The target is an actinomycete Activator of Hsp90 ATPase homologue 1/2-like C-terminal domain-containing protein.

Target sequence: MTTTPSGFFQRRAEGPAVSFQRTFRAPAADVWDAITESDRLARWIGYWTGDPADGHVQFTMNAEGDENMTPARYDIRRCEPPTVLQVHTTDDFGTWDLIAELTEVEGVTTLTLSQIIDDVATIENTGPGWEYYLDRLVAAATGADPELIDFDDYYPAQQAYYLGIQQEVVDAG

Starting nanobody binder, numbered sequentially: QVQLVESGGGLVQAGGSLRLSCAASGFTLSYYNAAWYRQAPGKEREWVAAIWASGGRTKYADSVKGRFTISRDNAKNTVYLQMNSLKPEDTAVYYCYVRGFLEYWGQGTQVTVSA

Structure prediction before any mutation:
């Protein structure tokens, strides 16, 4: 089964970004909990430990089990419940700068997730990666089973689309 | 199904050379960052060398600069570590690591350098 990619290039004050949107028939506070509470986050992408009051948490991504995913320190750059979360991490290769924004209109909440682009070459796989995990979020939020969503339906199926986005980013630069 | 398979390890005399290979399947390696790590008995796993997806930038740990070379062959979907002038302290299990959206580790290949 194929999936339909919808990520798009967006110029932001923070830098060029690839952004993704999903909608939920739920209040923004409920969607906020699904993306910020560790046990809710674990239903679709991974979990964190530590104390957010320290300005950072340790995040472990767990898509295939708990092996081979190295915990990473994520700094909390902005936290304005229930509407804005910005987190940042640096690994051995570069930075991950993620902005989640929630807007509620008439009982429907739109999540916009933006990744500020550090290395354009990796858009080819980070695009399908976010499509996959955001669909798992939607499944978790609607009572479906996130584990029924198969990464093989996203990659390499969405490669051509995200190479197109990569070219847009290059052309804009 | 994503897989990383290392090969090329073995026993070698000090001063000798080995080339490690890490063959990737299930994804296009040229769009991923890649690295080699190693872990000697009783020590923490340590970073050895890296090659970036864009631009072919490389970086090396001080202990291996000038002796080791990381490279990639996109046609074979493989990253390499050429190890020259090997020393006994290079003895370790060498792990291939690949990072894009997700991270992947190989199972490791043993390198043993005899005096």

All structures and effects were computed rather than measured, by comparing predicted interfaces.

## Candidate 1

The binder received W52F, G100W and Y104F. W52 had packed against target F93 and hydrogen-bonded to its backbone, G100 had grazed target W96, N125 and T126, and Y104 had no steady partner. Predicted binding was far weaker than for the parent sequence, which was kept. No reliable pose emerged, although phenylalanine could not have made W52's hydrogen bond.

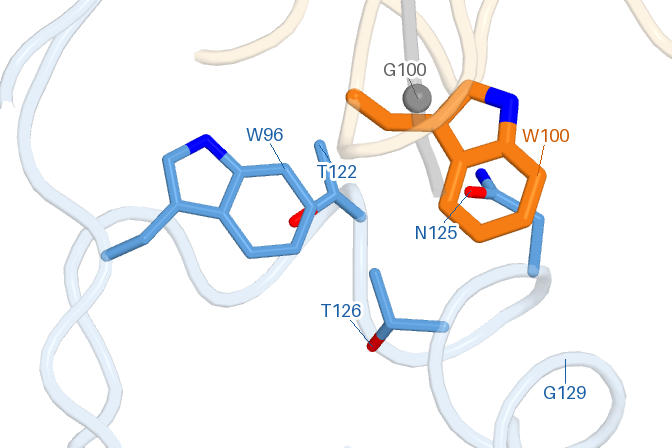
G100W overlaid on the parent's pose near target W96, N125 and T126, with the old side chain gray, the new orange and target residues blue. Throughout, dashed lines are the polar contacts of just the one model drawn; the discussion ignores those that don't recur across predictions.

## Candidate 2

Y31H, Y97G and G100E changed binder Y31, which lay against target E124 and L163, Y97, which met target F93, and the glycine near target W96. With these in place, predicted affinity fell sharply, and the parent stayed. The model found no dependable pose, leaving the cause open.

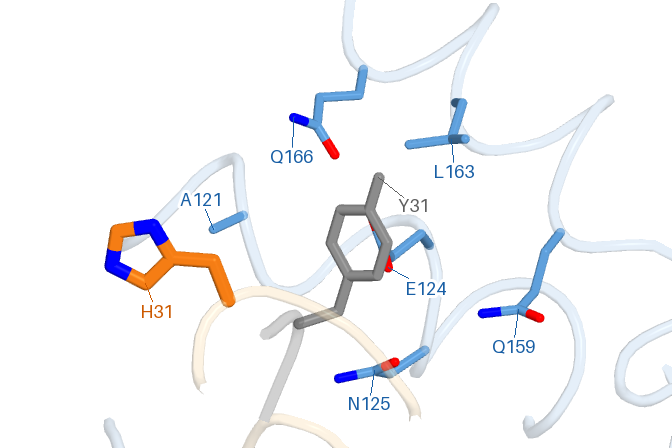
Y31H near target E124, N125 and L163.

## Candidate 3

Y31H was evaluated with A34R and F101W. Binder A34 had brushed target F93, while F101 sat among target M61, W96, T126, G129, W130 and Y133. The set greatly hurt predicted binding and was dropped. The pose was uncertain; tryptophan may have been too large for that mostly hydrophobic pocket.

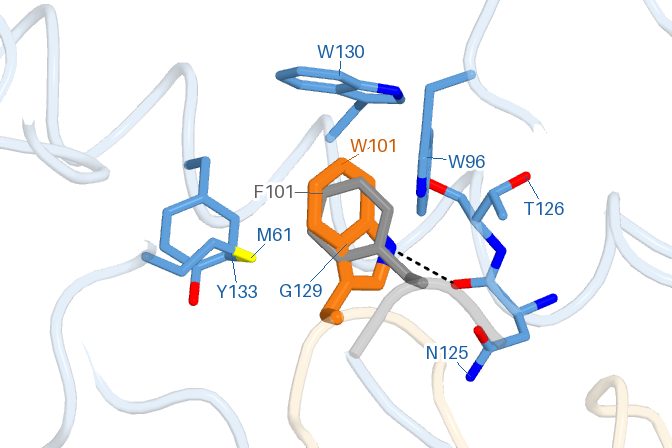
F101W with target M61, W96, W130 and Y133.

## Candidate 4

F27Y and Y97A altered binder rings resting against target Y155 and F93, respectively. Modelled binding weakened greatly, so the parent remained. Y27 only skimmed Y155, and although A97 still reached F93, binder W52 lost its hold there. The smaller alanine may have disturbed the packing around F93.

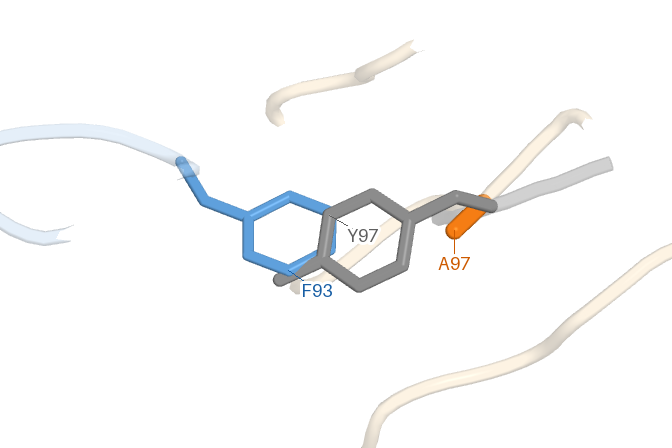
Y97A beside target F93.

## Candidate 5

Y32K and N33Q replaced binder residues touching target N125 and F93, respectively. When both went in, expected affinity dropped steeply, and neither was kept. Without a trustworthy pose, contacts could not explain the loss.

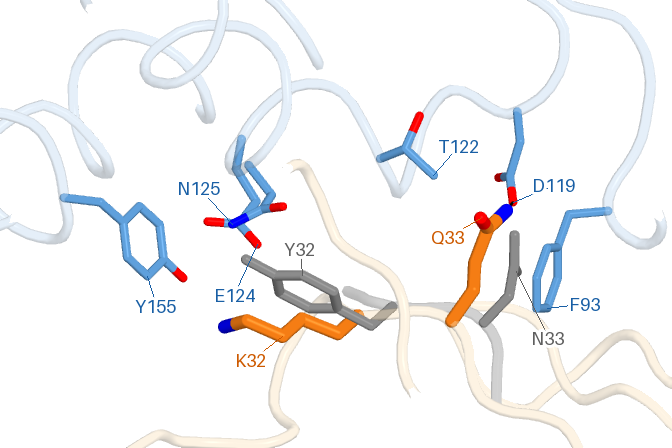
N33Q and Y32K near target F93 and N125.

## Candidate 6

A50I, L102S and E103R were assessed together. Binder A50 had touched target F93, L102 had met target M61 and M69, and E103 had contacted target M69 and hydrogen-bonded to T70. They helped predicted binding, and this became the parent sequence.

The pose shifted. I50 reached target D92 as well as F93, while S102 only grazed the methionines. R103 paired backbones with target T70, lay against A72 and formed a salt bridge with D91. Replacing a negative charge with a positive one plausibly suited this acidic patch, though no mutation was isolated.

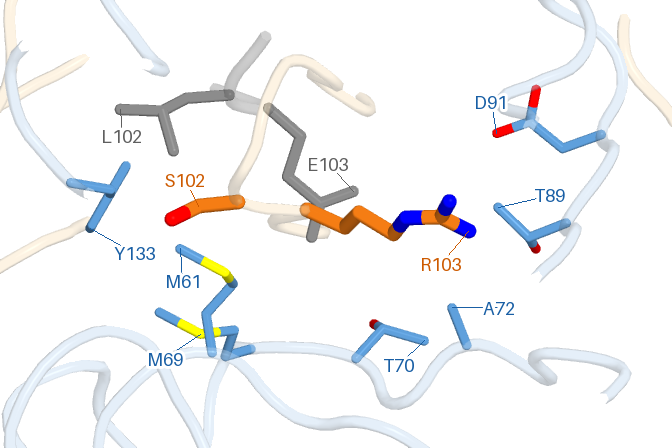
E103R and L102S with target M61, M69, T70 and D91.

## Candidate 7

The next mutations were Y32R, G100W and Y104F. Binder Y32 now lacked a steady partner, G100 skimmed target W96, and Y104 rested against target N68 and M69. Predicted binding improved, and all three were carried forward.

R32 formed a salt bridge with target E64. W100 packed against target E64, N125, G129 and F151 and hydrogen-bonded to N125, while F104 met E64 and M69. Charge pairing and filling the space beside the glycine probably contributed. G100W and Y104F had also appeared in candidate 1, so the different parent or accompanying mutation apparently mattered.

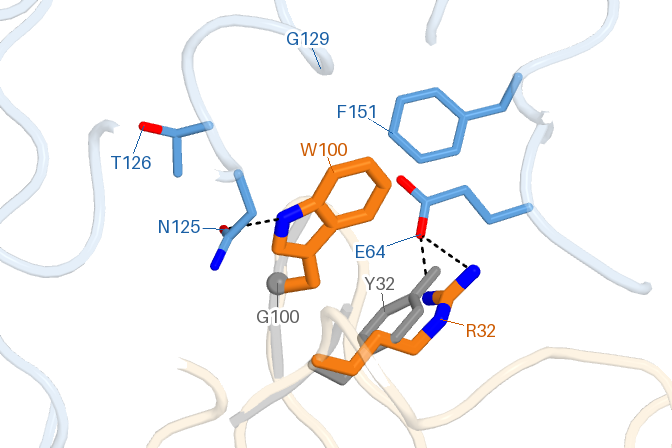
G100W and Y32R with target E64, N125 and F151.

## Candidate 8

R57D, F101H and F104Y changed the binder's salt bridge to target D119, its ring in the target's W96 pocket, and its contact with target E64 and M69. With these introduced, predicted affinity fell a long way, and the parent stood. No pose was convincing. Aspartate could have repelled D119, and polar histidine may have suited the pocket poorly.

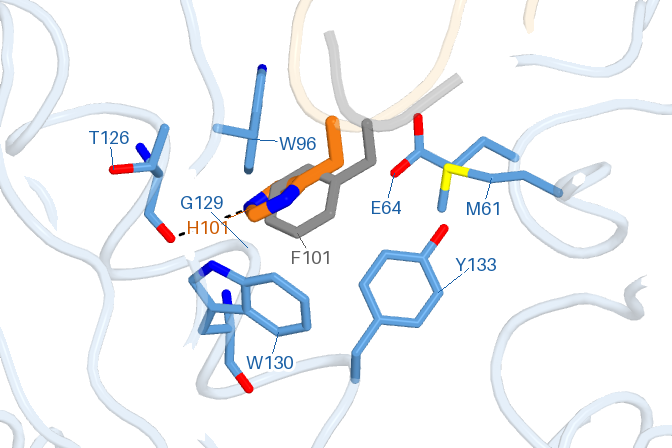
F101H among target W96, W130 and Y133.

## Candidate 9

N33D, R57Y and S102L were examined next. Binder N33 had touched target F93, R57 had paired with target D119, and S102 had hydrogen-bonded to target E64. The combination badly hurt computed binding and was discarded. The pose was unresolved, but the substitutions would have removed that salt bridge and the serine's hydroxyl.

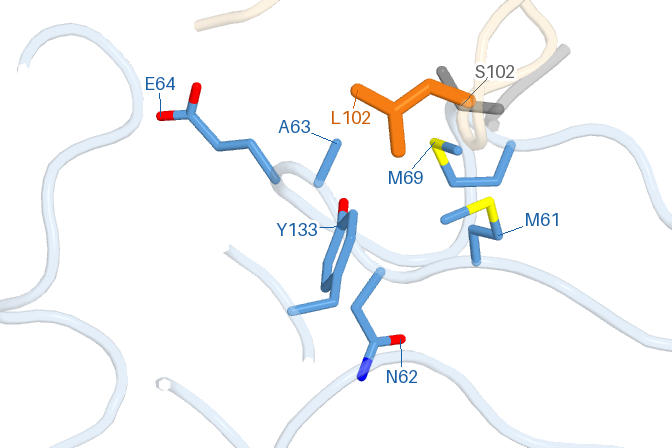
S102L near target M61, E64 and M69.

## Candidate 10

W52L and W100L replaced the binder tryptophans against target F93 and the target's N125–F151 surface. Predicted binding was much weaker, and both tryptophans stayed. L52 hardly reached F93. L100 touched target N125 and T126 but lost E64, G129, F151 and the hydrogen bond. Leucine probably offered too little surface at one or both sites.

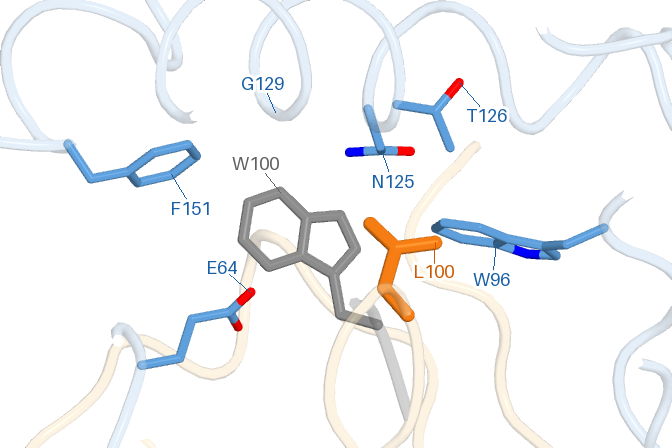
W100L with target E64, N125, T126 and F151.

## Candidate 11

N33V, A34M and W52N all bordered target F93, which binder N33 and W52 had contacted and A34 had brushed. Once they were added, expected affinity fell heavily, leaving the parent in place. No credible pose formed; losing the large ring at 52 was one plausible cause.

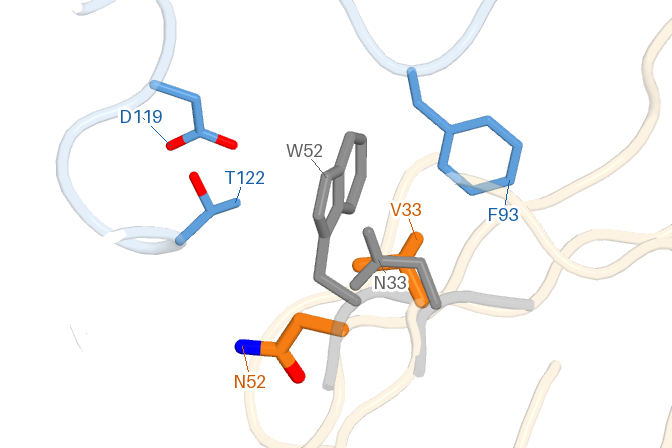
W52N and N33V overlaid on the parent's pose near target F93, D119 and T122.

## Candidate 12

N33Y and R57S were evaluated at the binder's contacts with target F93 and D119, respectively. They hurt predicted binding and were not retained. Y33 kept F93 and added target T122, but S57 had no lasting partner and binder S54 lost target A121. The lost salt bridge may have outweighed the added packing.

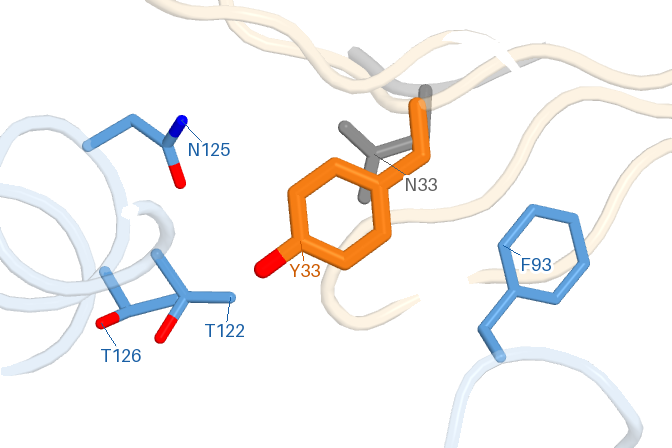
N33Y beside target F93 and T122.

## Candidate 13

The binder took Y31S, Y97E and R103N. Y31 had rested against target N125, F151 and Y155, Y97 against target F93, and R103 against target T70, A72 and D91. Modelled binding weakened sharply, and the parent was kept. The placement was unreliable, though losing rings and becoming more negative near D91 could both have hurt.

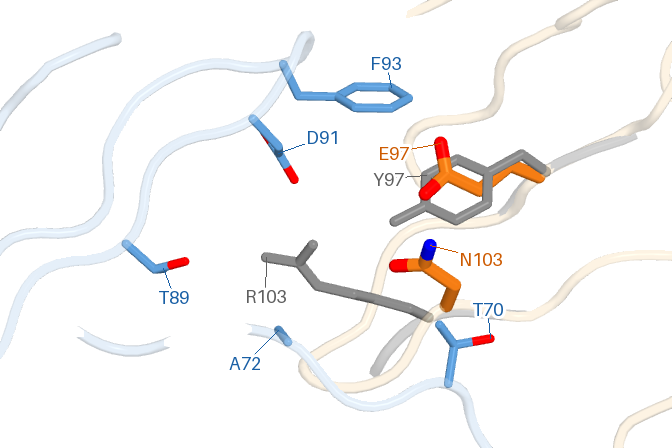
R103N and Y97E overlaid on the parent's pose near target T70, D91 and F93.

## Candidate 14

T28K and I50L changed binder T28, which had no stable contact, and I50, which touched target D92 and F93. With both installed, predicted affinity rose, making this the parent sequence.

K28 formed a salt bridge with target D152, and L50 kept F93 but not D92. Binder Y97 gained a hydrogen bond to target D91, while R103 exchanged its D91 salt bridge for a hydrogen bond to target T89. Either the new charge pair or this rearrangement could have explained the gain.

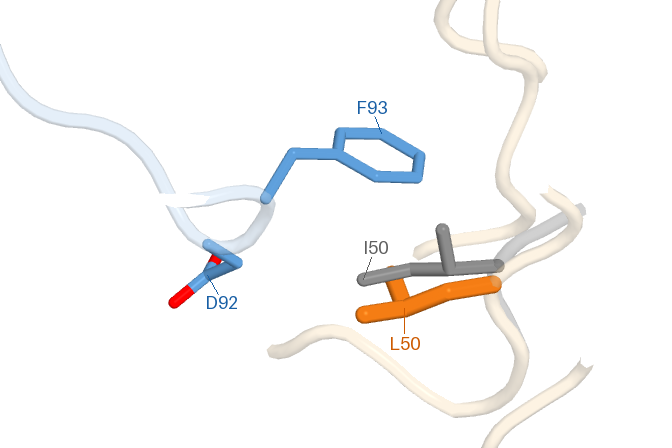
I50L beside target D92 and F93.

## Candidate 15

A35F and L50M were tested at two binder positions contacting target F93. They greatly hurt predicted binding and were set aside. Both new residues still touched F93, but binder N33 lost it and binder W47 lost target D92. The extra bulk may have crowded their neighbours.

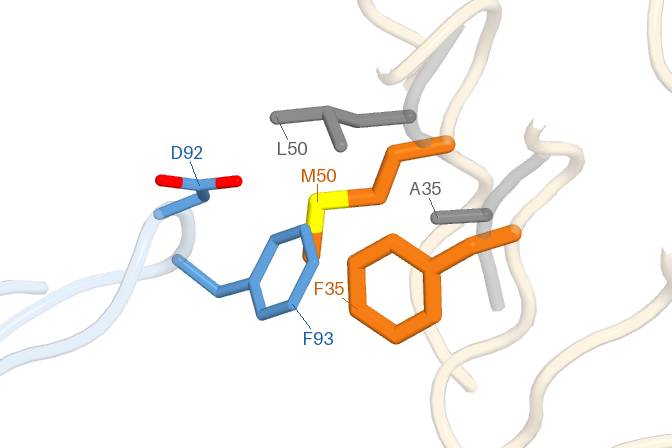
L50M and A35F with target D92 and F93.

## Candidate 16

Y97L and F101L removed the binder rings at target D91 and F93 and in the target's W96 pocket. Computed binding was far weaker, so the parent remained. The pose moved, and L97 had no steady contact. L101 kept target M61, W96 and W130 and reached I45, F59 and Y74, but left T126, G129 and Y133. Hydrophobicity alone apparently could not replace these rings.

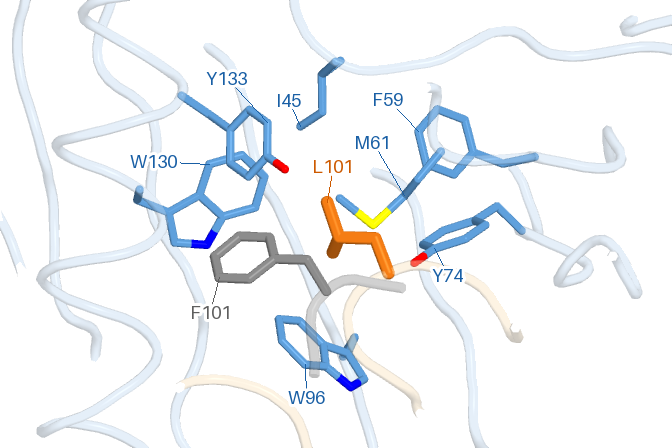
F101L among target I45, F59, W96 and W130.

## Candidate 17

R32Y, S54G and W100G altered the binder's salt bridge to target E64, its hydrogen bond to the target's A121 backbone, and its packing against target G129 and F151. When these went in, predicted affinity fell, and the parent was retained. Y32 still hydrogen-bonded to E64, but both glycines made only glancing contacts. The lost charge and side-chain surface probably shared responsibility.

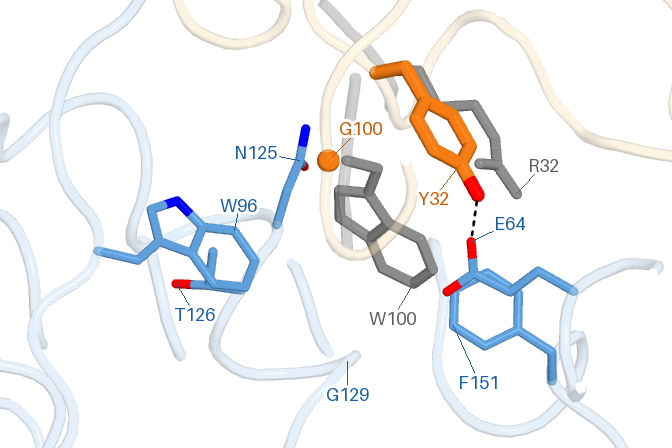
W100G and R32Y with target E64, N125 and F151.

## What the predictions favored

Candidate 14 was the best overall, with a confidently modelled interface and predicted binding far better than at the start. It carried T28K, Y32R, A50L, G100W, L102S, E103R and Y104F.

Final sequence: QVQLVESGGGLVQAGGSLRLSCAASGFKLSYRNAAWYRQAPGKEREWVALIWASGGRTKYADSVKGRFTISRDNAKNTVYLQMNSLKPEDTAVYYCYVRWFSRFWGQGTQVTVSA

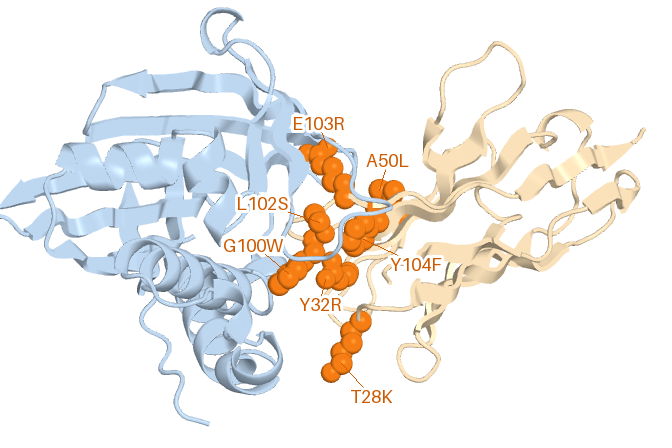
The final complex, with the target pale blue, the binder pale orange and changed side chains as orange spheres.

Because mutations always came in groups, individual preferences remained inferences. The predictions favored phenylalanine at binder 101 in the target pocket lined by M61, W96, W130 and Y133, and tryptophan at 100 against target G129 and F151. Around target F93, they favored aromatic binder W52 and Y97, a small residue at 35, asparagine at 33 and leucine at 50.

The target's acidic residues suited positive partners: binder K28 for D152, R32 for E64, R57 for D119 and R99 for D91. Binder R103, S54 and S102 supplied hydrogen bonds, while Y31 and F104 added aromatic packing.

The predictions argued against shrinking the rings at binder 52, 97, 100 and 101, crowding target F93, giving up R57, or adding negative charge near the target's acidic patches.